The target is the ribosomal silencing factor RsfS from Desulfonatronospira.

Target sequence: MTQSRKKSPSPMEQKLHHLAGALHEKKATDLYALDVTVYCSAFEGLILATAQSERHARSLADHLLEVAHGQNWDYLGMEGYQQAGWILLDFNDILVHIFQEEHRSFYNLEGFWNRGLSIALDLPENDHA

Starting nanobody, numbered sequentially along the chain: QLQLVESGGGLVQPGGSLRLSCEASGFIAGILISGWYRQAPGKQRELVAFIIGDVITNYADSVKGRFTISRDNAKNTVYLQMNSLRPEDTAIYYCAALVREDRRLRYYWGKGTPVTVSS

Predicted starting complex, target first:
């Protein structure tokens, strides 16, 4: 049949998939991505991720900064790095939230799915448990 | 300069309800995320709920189903409706906003509003 459906992903979507893939490769869990353009004008995409420890959360954040630098993406700031219970990275059109496992109880995943805002992440491995 | 002012705290019996308000003024254009935190005596401050834009919400497990965060953009006000209150909800509740300001991220906090749940 046809195909295409696939228009090329937008630059925001390409960037979002790259960031999520980088988090996945460094073993972040509970990865979720949302397109919030319908409801928010300050940014377009949101990535949520869970880290297993303070050190892991900082390592994820450091890795994303290296990825963004290598891709020449805007990086506008980061909050929460030292405490590492919740790290926010602002890549202009995409915000990335990294939560430490001990703080993940404040996630409400049902709200994300019920709003139909999810962007599918095609993450290669390790969801078999 | 962003200013956040909470109101609506007080003393309430178990099972009761309160509605907290947080009115933002000043530089509101840069607000990315609004939320409520609380801190009980002797405990660390914990996130209670946040809202992104005026649509995407998240809640701590301990308050899910009992508390609702919402936003009225016309009034620049974020609400926390607290139902079925329990003694363990006793805390100082803080409004917070994460703001993009001059290409930097910065948290702003209210002064807090005390909530006591006791008979």
């Amino acid at each position: 049949m046809t195909q295409s459906r696939k228009k090329s992903p937008s630059p925001m979507e390409q960037k979002l998939h790259h960031l999520a893939g980088a988090l996945h490769e460094k073993k972040a869990t509970d990865l979720y991505a949302l397109d919030v353009t319908v409801y928010c004008s300050a940014f377009e995409g949101l990535i949520l991720a869970t880290a297993q420890s303070e050190r892991h959360a900082r390592s994820l954040a450091d890795h994303l900064l290296e990825v963004a630098h290598g891709q020449n993406w805007d990086y506008l700031g980061m909050e929460g790095y030292q405490q590492a219970g919740w790290i926010l990275l602002d890549f202009n059109d995409i915000l990335v939230h990294i939560f430490q496992e001990e703080h993940r109880s404040f996630y409400n995943l049902e709200g994300f799915w019920n709003r139909g805002l999810s962007i599918a992440l095609d993450l290669p491995e390790n969801d078999h448990a | 300069q962003l200013q956040l002012v909470e109101s609506g705290g007080g003393l309430v019996q178990p099972g009761g309800s309160l509605r907290l308000s947080c009115e933002a003024s000043g530089f509101i254009a840069g607000i990315l995320i609004s939320g409520w935190y609380r801190q009980a005596p002797g405990k660390q401050r914990e996130l209670v709920a946040f809202i992104i834009g005026d649509v995407i919400t998240n809640y701590a497990d301990s308050v899910k189903g009992r508390f609702t965060i919402s936003r009225d953009n016309a009034k620049n006000t974020v609400y926390l409706q607290m139902n079925s209150l329990r003694p363990e909800d006793t805390a100082i509740y803080y409004c917070a906003a994460l703001v993009r300001e001059d290409r930097r991220l910065r948290y702003y906090w209210g002064k807090g509003t005390p909530v006591t749940v006791s008979s």

All structures and binding effects described here are computed predictions rather than measurements.

## Mutant 1

Q: What does p.Leu32Trp do in the binder's CDR1?

A: The mutant is predicted to bind more weakly than the start, which remains the working design. Neither version can be placed reliably on the target, so no contacts explain the result.

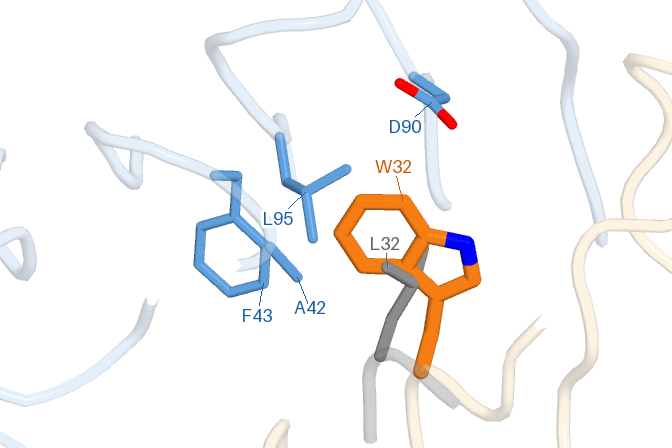
Close-up of p.Leu32Trp, with the old side chain gray, the new one orange, and target Ala42, Phe43, Asp90 and Leu95 blue. In every panel, a dashed line is a polar contact in that particular model; the discussion ignores those that don't recur across predictions.

## Mutant 2

Q: How does a negative charge in CDR2, p.Val55Asp, affect binding?

A: Computed binding goes down, and valine stays. The binder's placement is uncertain with either residue, leaving the cause open.

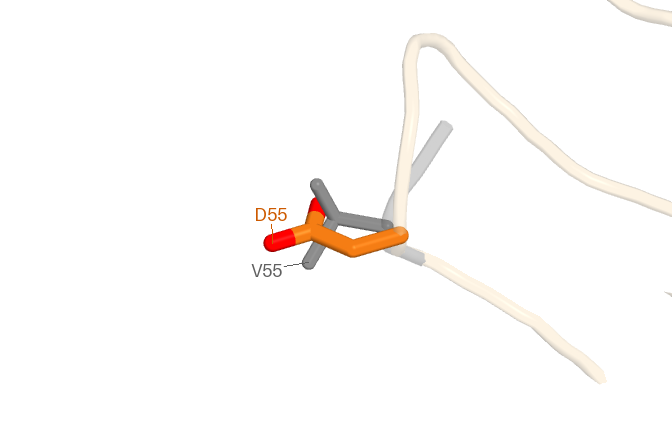
The p.Val55Asp site in superposition, with no target residue near enough to draw.

## Mutant 3

Q: What happens when p.Ile33Val trims a CDR1 side chain?

A: The mutant is predicted to bind better and becomes the working design. With Ile33 the binder has no dependable placement, whereas Val33 rests against target Trp86. The smaller side chain may fit more easily beside that large ring.

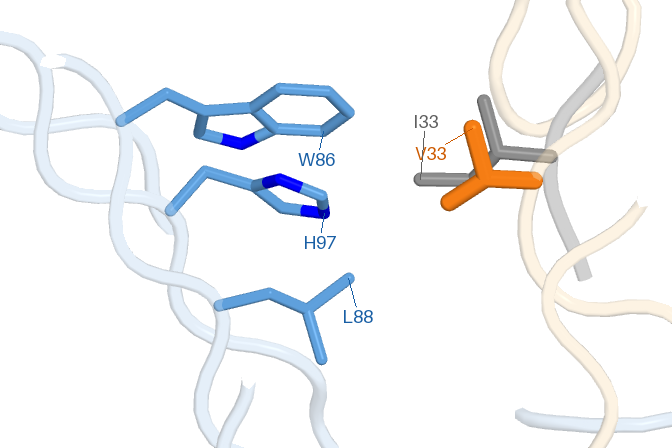
The p.Ile33Val change beside target Trp86, Leu88 and His97.

## Mutant 4

Q: How does p.Arg100Val in CDR3 fare?

A: It is predicted to bind worse, so arginine stays. Binder Arg100 forms a salt bridge with target Asp90, hydrogen-bonds to the backbone of target Ala42 and Asn92, and lies against target Leu76 and Asn92. Valine lacks the reach, charge and donor groups for this, which probably explains why the mutant has no clear binding position.

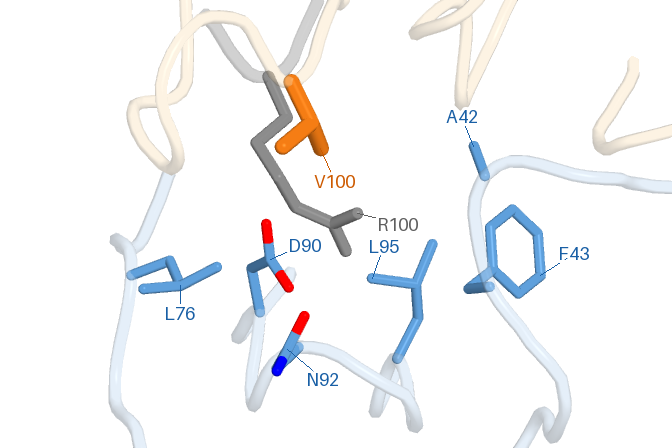
An overlay of p.Arg100Val with target Ala42, Leu76, Asp90 and Asn92.

## Mutant 5

Q: Does moving a methyl branch in CDR1, p.Ile31Leu, matter?

A: Computed binding is about the same, and the change is not kept. Binder Ile31 only grazes target Ala42, and Leu31 grazes target Ala42 and Phe43, suggesting a peripheral position. A new contact between binder Lys64 and target Phe106 brings no evident benefit.

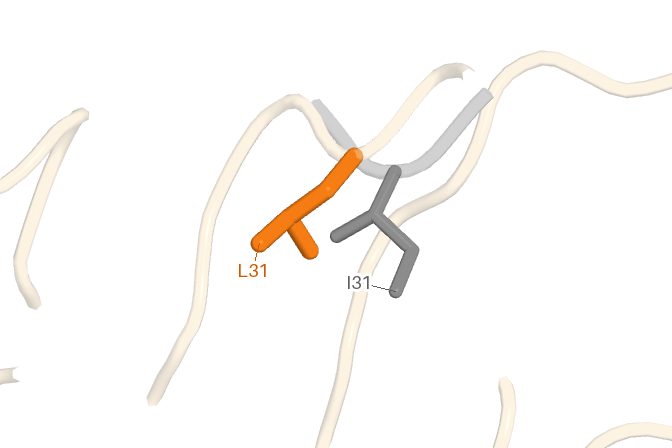
The p.Ile31Leu site, with no target residue close enough to show.

## Mutant 6

Q: What comes of adding a methyl group in CDR2 with p.Gly53Ala?

A: Computed binding goes up, and the change joins the working design. Binder Gly53 only brushes target Tyr39, while Ala53 packs against target Val36. The methyl group plausibly fills a small hydrophobic space that glycine leaves empty.

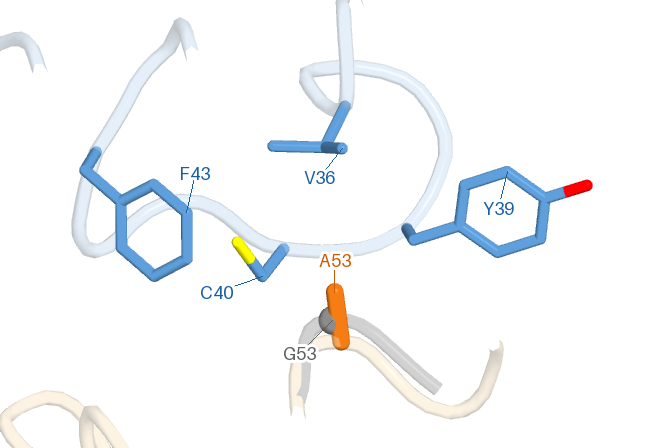
The p.Gly53Ala change among target Val36, Tyr39, Cys40 and Phe43.

## Mutant 7

Q: What is the effect of p.Tyr59Lys in CDR2?

A: Predicted binding is essentially unchanged, so the working design keeps tyrosine. Binder Tyr59 skims target Ser105, and Lys59 skims target Phe106. Nearby, binder Thr57 gains a backbone hydrogen bond with target Asn108, while binder Asn58 trades a hydrogen bond to target Ser105 for packing against Phe106. These shifts may offset each other.

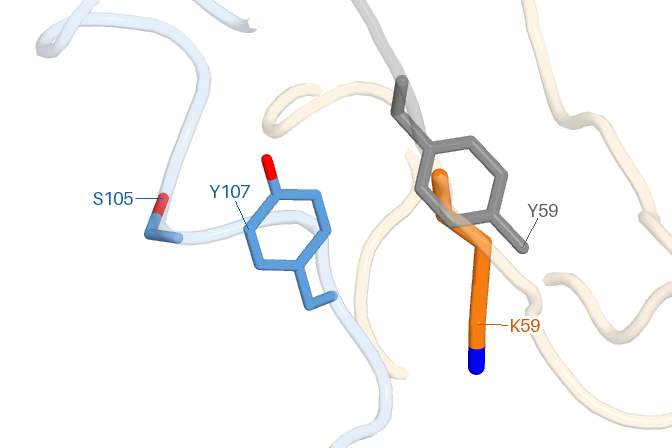
The p.Tyr59Lys change near target Ser105 and Tyr107.

## Mutant 8

Q: What if p.Asn58Gly removes the neighbouring side chain?

A: The mutant is predicted to bind more tightly and is carried forward. Binder Asn58 hydrogen-bonds to target Ser105, whereas Gly58 pairs its backbone with that of target Phe106. Binder Thr57 pairs likewise with target Asn108, and binder Leu47 and Phe50 meet target Phe106 and Tyr107, respectively. Glycine's small size and flexibility may let the two main chains lie closer together.

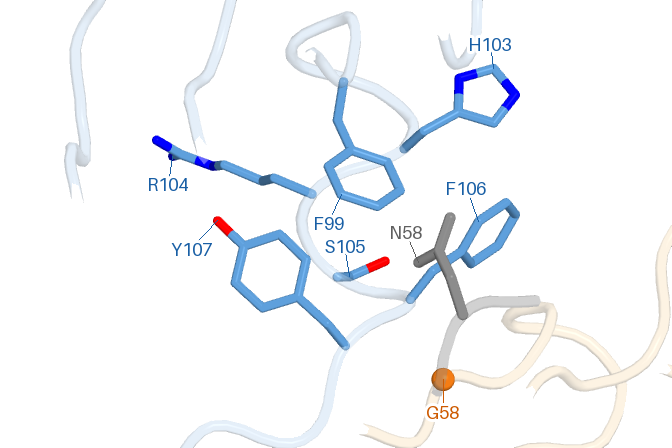
The p.Asn58Gly change with target Phe99, Ser105, Phe106 and Tyr107.

## Mutant 9

Q: How does the binder respond to a positive charge in CDR3, p.Leu105Arg?

A: Computed binding goes down sharply, and leucine stays. Binder Leu105 lies against target Gly77, Met78, Glu79 and Asp90. Arg105 instead forms a salt bridge with Asp90 and hydrogen-bonds to the backbone of target Ala42 and Asn92, all partners of binder Arg100.

Arg100 loses its bond to Ala42, suggesting that the arginines compete for one site. Some packing appears elsewhere, but binder Val55 and Leu98 lose their contacts with target Leu117 and Glu79, respectively.

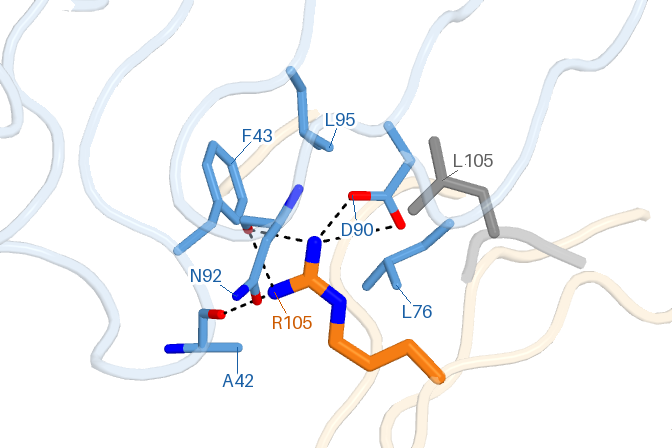
An overlay of p.Leu105Arg with target Ala42, Leu76, Asp90 and Asn92.

## Mutant 10

Q: What does p.Arg104Tyr do, one position earlier in CDR3?

A: The mutant is predicted to bind about as well and is not adopted. Binder Arg104 hardly reaches target Leu76, while Tyr104 forms a backbone hydrogen bond with it. That bond does not use the ring, so the side chain may matter little here.

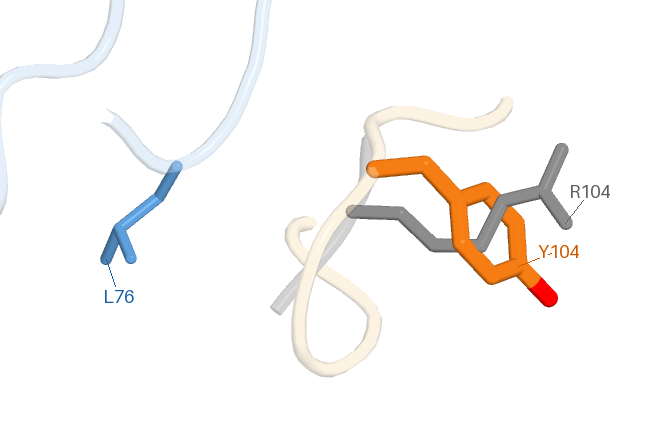
The p.Arg104Tyr change next to target Leu76.

## Mutant 11

Q: How does an aromatic ring in CDR1, p.Leu32Phe, compare?

A: The mutant is predicted to bind far more weakly, so Leu32 remains. The leucine sits against target Phe43 and Leu95. Phenylalanine keeps those partners and adds target Ala42, but the binder shifts: its Leu47, Phe50 and Ala53 lose their packing against target Phe106, Tyr107 and Val36, respectively. The ring seems too bulky to fit without displacing the rest, which would also agree with the tryptophan result.

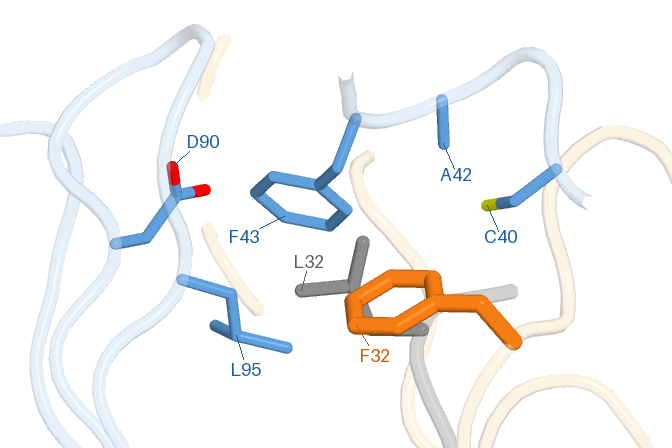
The p.Leu32Phe change among target Ala42, Phe43, Asp90 and Leu95.

## Mutant 12

Q: What does p.Tyr59Lys do in the current working design?

A: Computed binding goes up, and lysine is kept. Binder Tyr59 pairs its backbone with that of target Phe106, while the Lys59 backbone bonds to target Tyr107 and Asn108. The pairing slides along the target, with binder Thr57 moving from Asn108 to Glu110. Binder Leu47 moves from target Phe106 to Tyr107 and binder Phe50 gains target Leu109, although binder Val33 leaves target Trp86.

The same change is neutral in mutant 7, which differs only in having Asn58. The benefit therefore appears to depend on Gly58, perhaps because glycine permits the new backbone alignment.

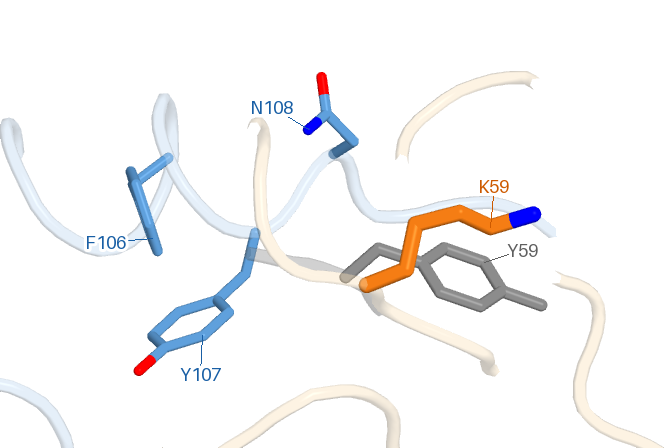
The p.Tyr59Lys change alongside target Phe106, Tyr107 and Asn108.

## Mutant 13

Q: What follows from a small polar residue in CDR3, p.Leu105Asn?

A: The mutant is predicted to bind worse and is set aside. Binder Leu105 covers target Gly77 and Met78, and Asn105 exchanges that packing for a hydrogen bond to target Asp90. New contacts include a salt bridge from binder Arg103 to target Asp74, but CDR2 loses packing and the backbone bond from binder Lys59 to target Tyr107. As with arginine, a polar group seems a poor substitute for leucine's hydrophobic surface.

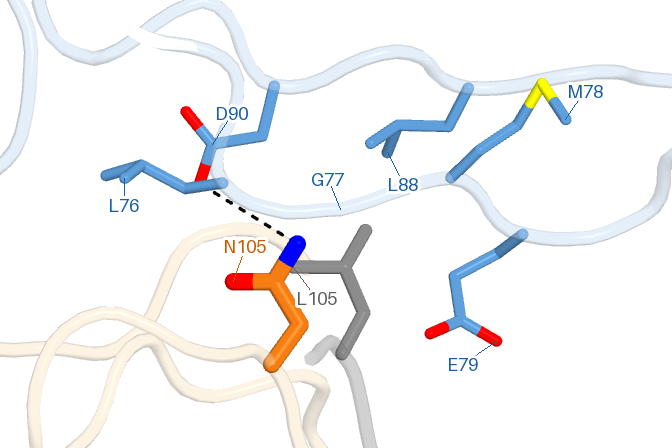
The p.Leu105Asn change with target Gly77, Met78, Glu79 and Asp90.

## Mutant 14

Q: How does p.Lys59Gln affect the design?

A: Computed binding goes down, so lysine stays. The backbone of binder Lys59 bonds to target Tyr107 and Asn108, whereas Gln59 pairs with target Phe106, as tyrosine does. Binder Thr57 loses its bond to target Glu110, and binder Asp61 gives up target Phe106 for Ser105. Lysine appears to favor the shifted alignment, though these backbone contacts do not reveal how its side chain does so.

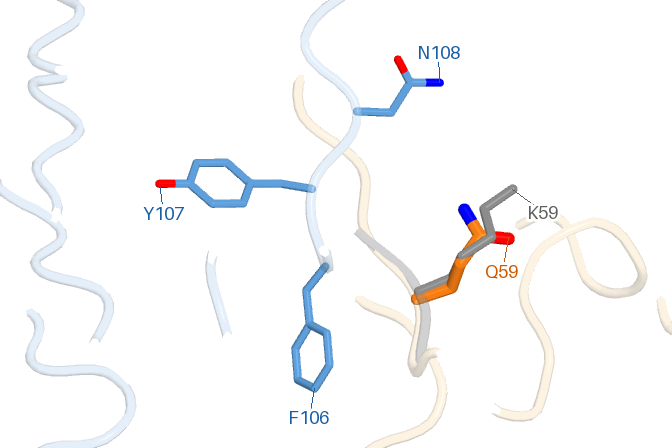
The p.Lys59Gln change beside target Phe106, Tyr107 and Asn108.

## Mutant 15

Q: What happens when p.Leu32Arg puts a charge in CDR1?

A: The mutant is predicted to bind much worse and is dropped. Binder Arg32 retains leucine's contacts with target Phe43 and Leu95 and adds a salt bridge to target Asp90. However, binder Arg100 loses its hydrogen bonds to the backbone of target Ala42 and Asn92. As in mutant 9, a second arginine at Asp90 seems to unsettle the first.

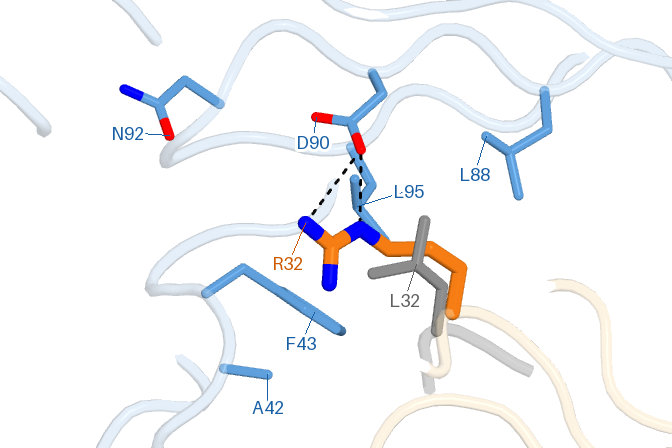
The p.Leu32Arg change among target Phe43, Asp90, Asn92 and Leu95.

## Mutant 16

Q: What is the result of p.Leu98Tyr in CDR3?

A: Computed binding goes down steeply, and the working design keeps leucine. Binder Leu98 contacts target Glu79, and Tyr98 also reaches target Leu88. CDR3 gains further contacts, but binder Leu47, Phe50 and Ala53 come away from target Tyr107, Leu109 and Phe43, respectively. The larger ring may improve the local fit at the expense of hydrophobic packing elsewhere.

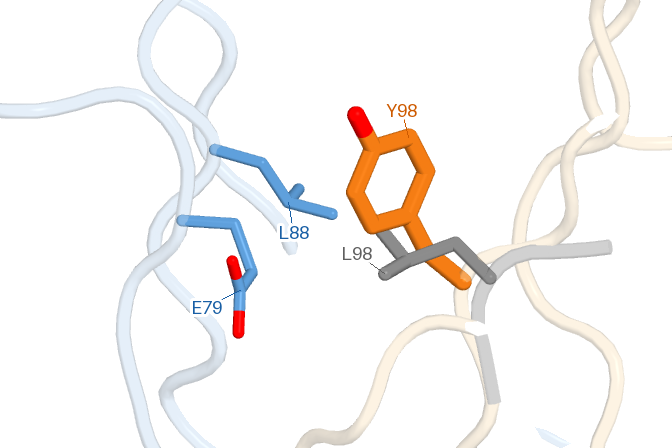
The p.Leu98Tyr change near target Glu79 and Leu88.

## Mutant 17

Q: How does the aromatic change p.Arg100Phe fare?

A: It is predicted to bind far more weakly, and arginine is retained. Binder Arg100 engages target Asp90, Leu76 and the backbone of Ala42 and Asn92, while the mutant cannot be positioned with confidence. Together with the valine result, this suggests that hydrophobic bulk cannot replace arginine's charge and hydrogen bonds.

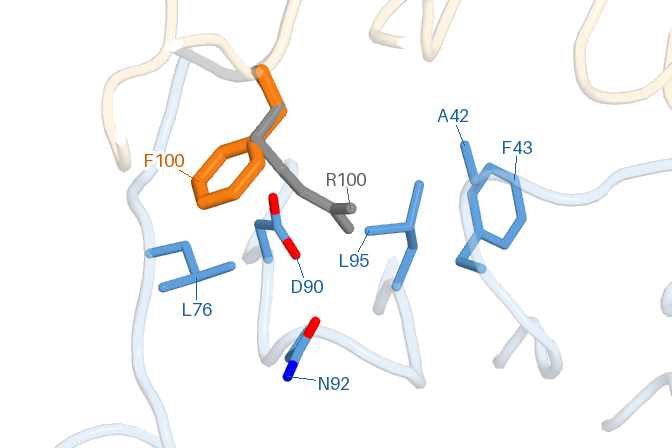
An overlay of p.Arg100Phe with target Ala42, Leu76, Asp90 and Asn92.

## The final design

The best design in the series is mutant 12, which carries p.Ile33Val/p.Gly53Ala/p.Asn58Gly/p.Tyr59Lys and is predicted to bind far more tightly than the start.

Final sequence: QLQLVESGGGLVQPGGSLRLSCEASGFIAGILVSGWYRQAPGKQRELVAFIIADVITGKADSVKGRFTISRDNAKNTVYLQMNSLRPEDTAIYYCAALVREDRRLRYYWGKGTPVTVSS

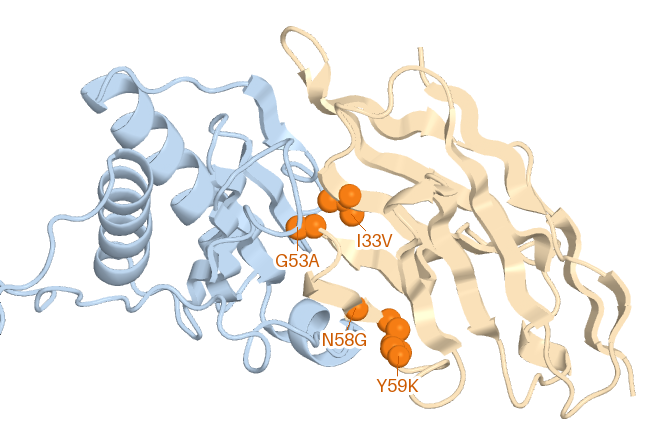
The whole final complex, with the target pale blue, the binder pale orange and the side chains that differ from the start as orange spheres.

## What the target wants

Q: What do the predictions favor in an RsfS binder?

A: They favor a hydrophobic face built around CDR2. Binder Leu47 and Phe50 cover target Trp86 and Tyr107, binder Ile52 meets target Leu46 and His97, and binder Ile56 meets target Leu34, Leu48 and Phe112. Binder Val55, preferred to aspartate, lies against target Tyr39 and Leu117. Size matters too: the binder is predicted to do better with alanine than glycine at 53, and with valine than isoleucine at 33, although Val33 is not a contact in the final interface.

They also favor backbone pairing with the target loop from Phe106 to Glu110, supported by binder Gly58 and Lys59 together. In CDR3 they favor arginine at 100, which engages target Asp90 and the nearby backbone, and leucine at 105 against target Gly77 and Met78.

The predictions argue against aromatic rings in place of binder Leu32 or Leu98, hydrophobic replacements for Arg100, and polar side chains reaching for target Asp90 from binder positions 32 or 105. A new local contact is worth little in these models when it disturbs the rest of the interface.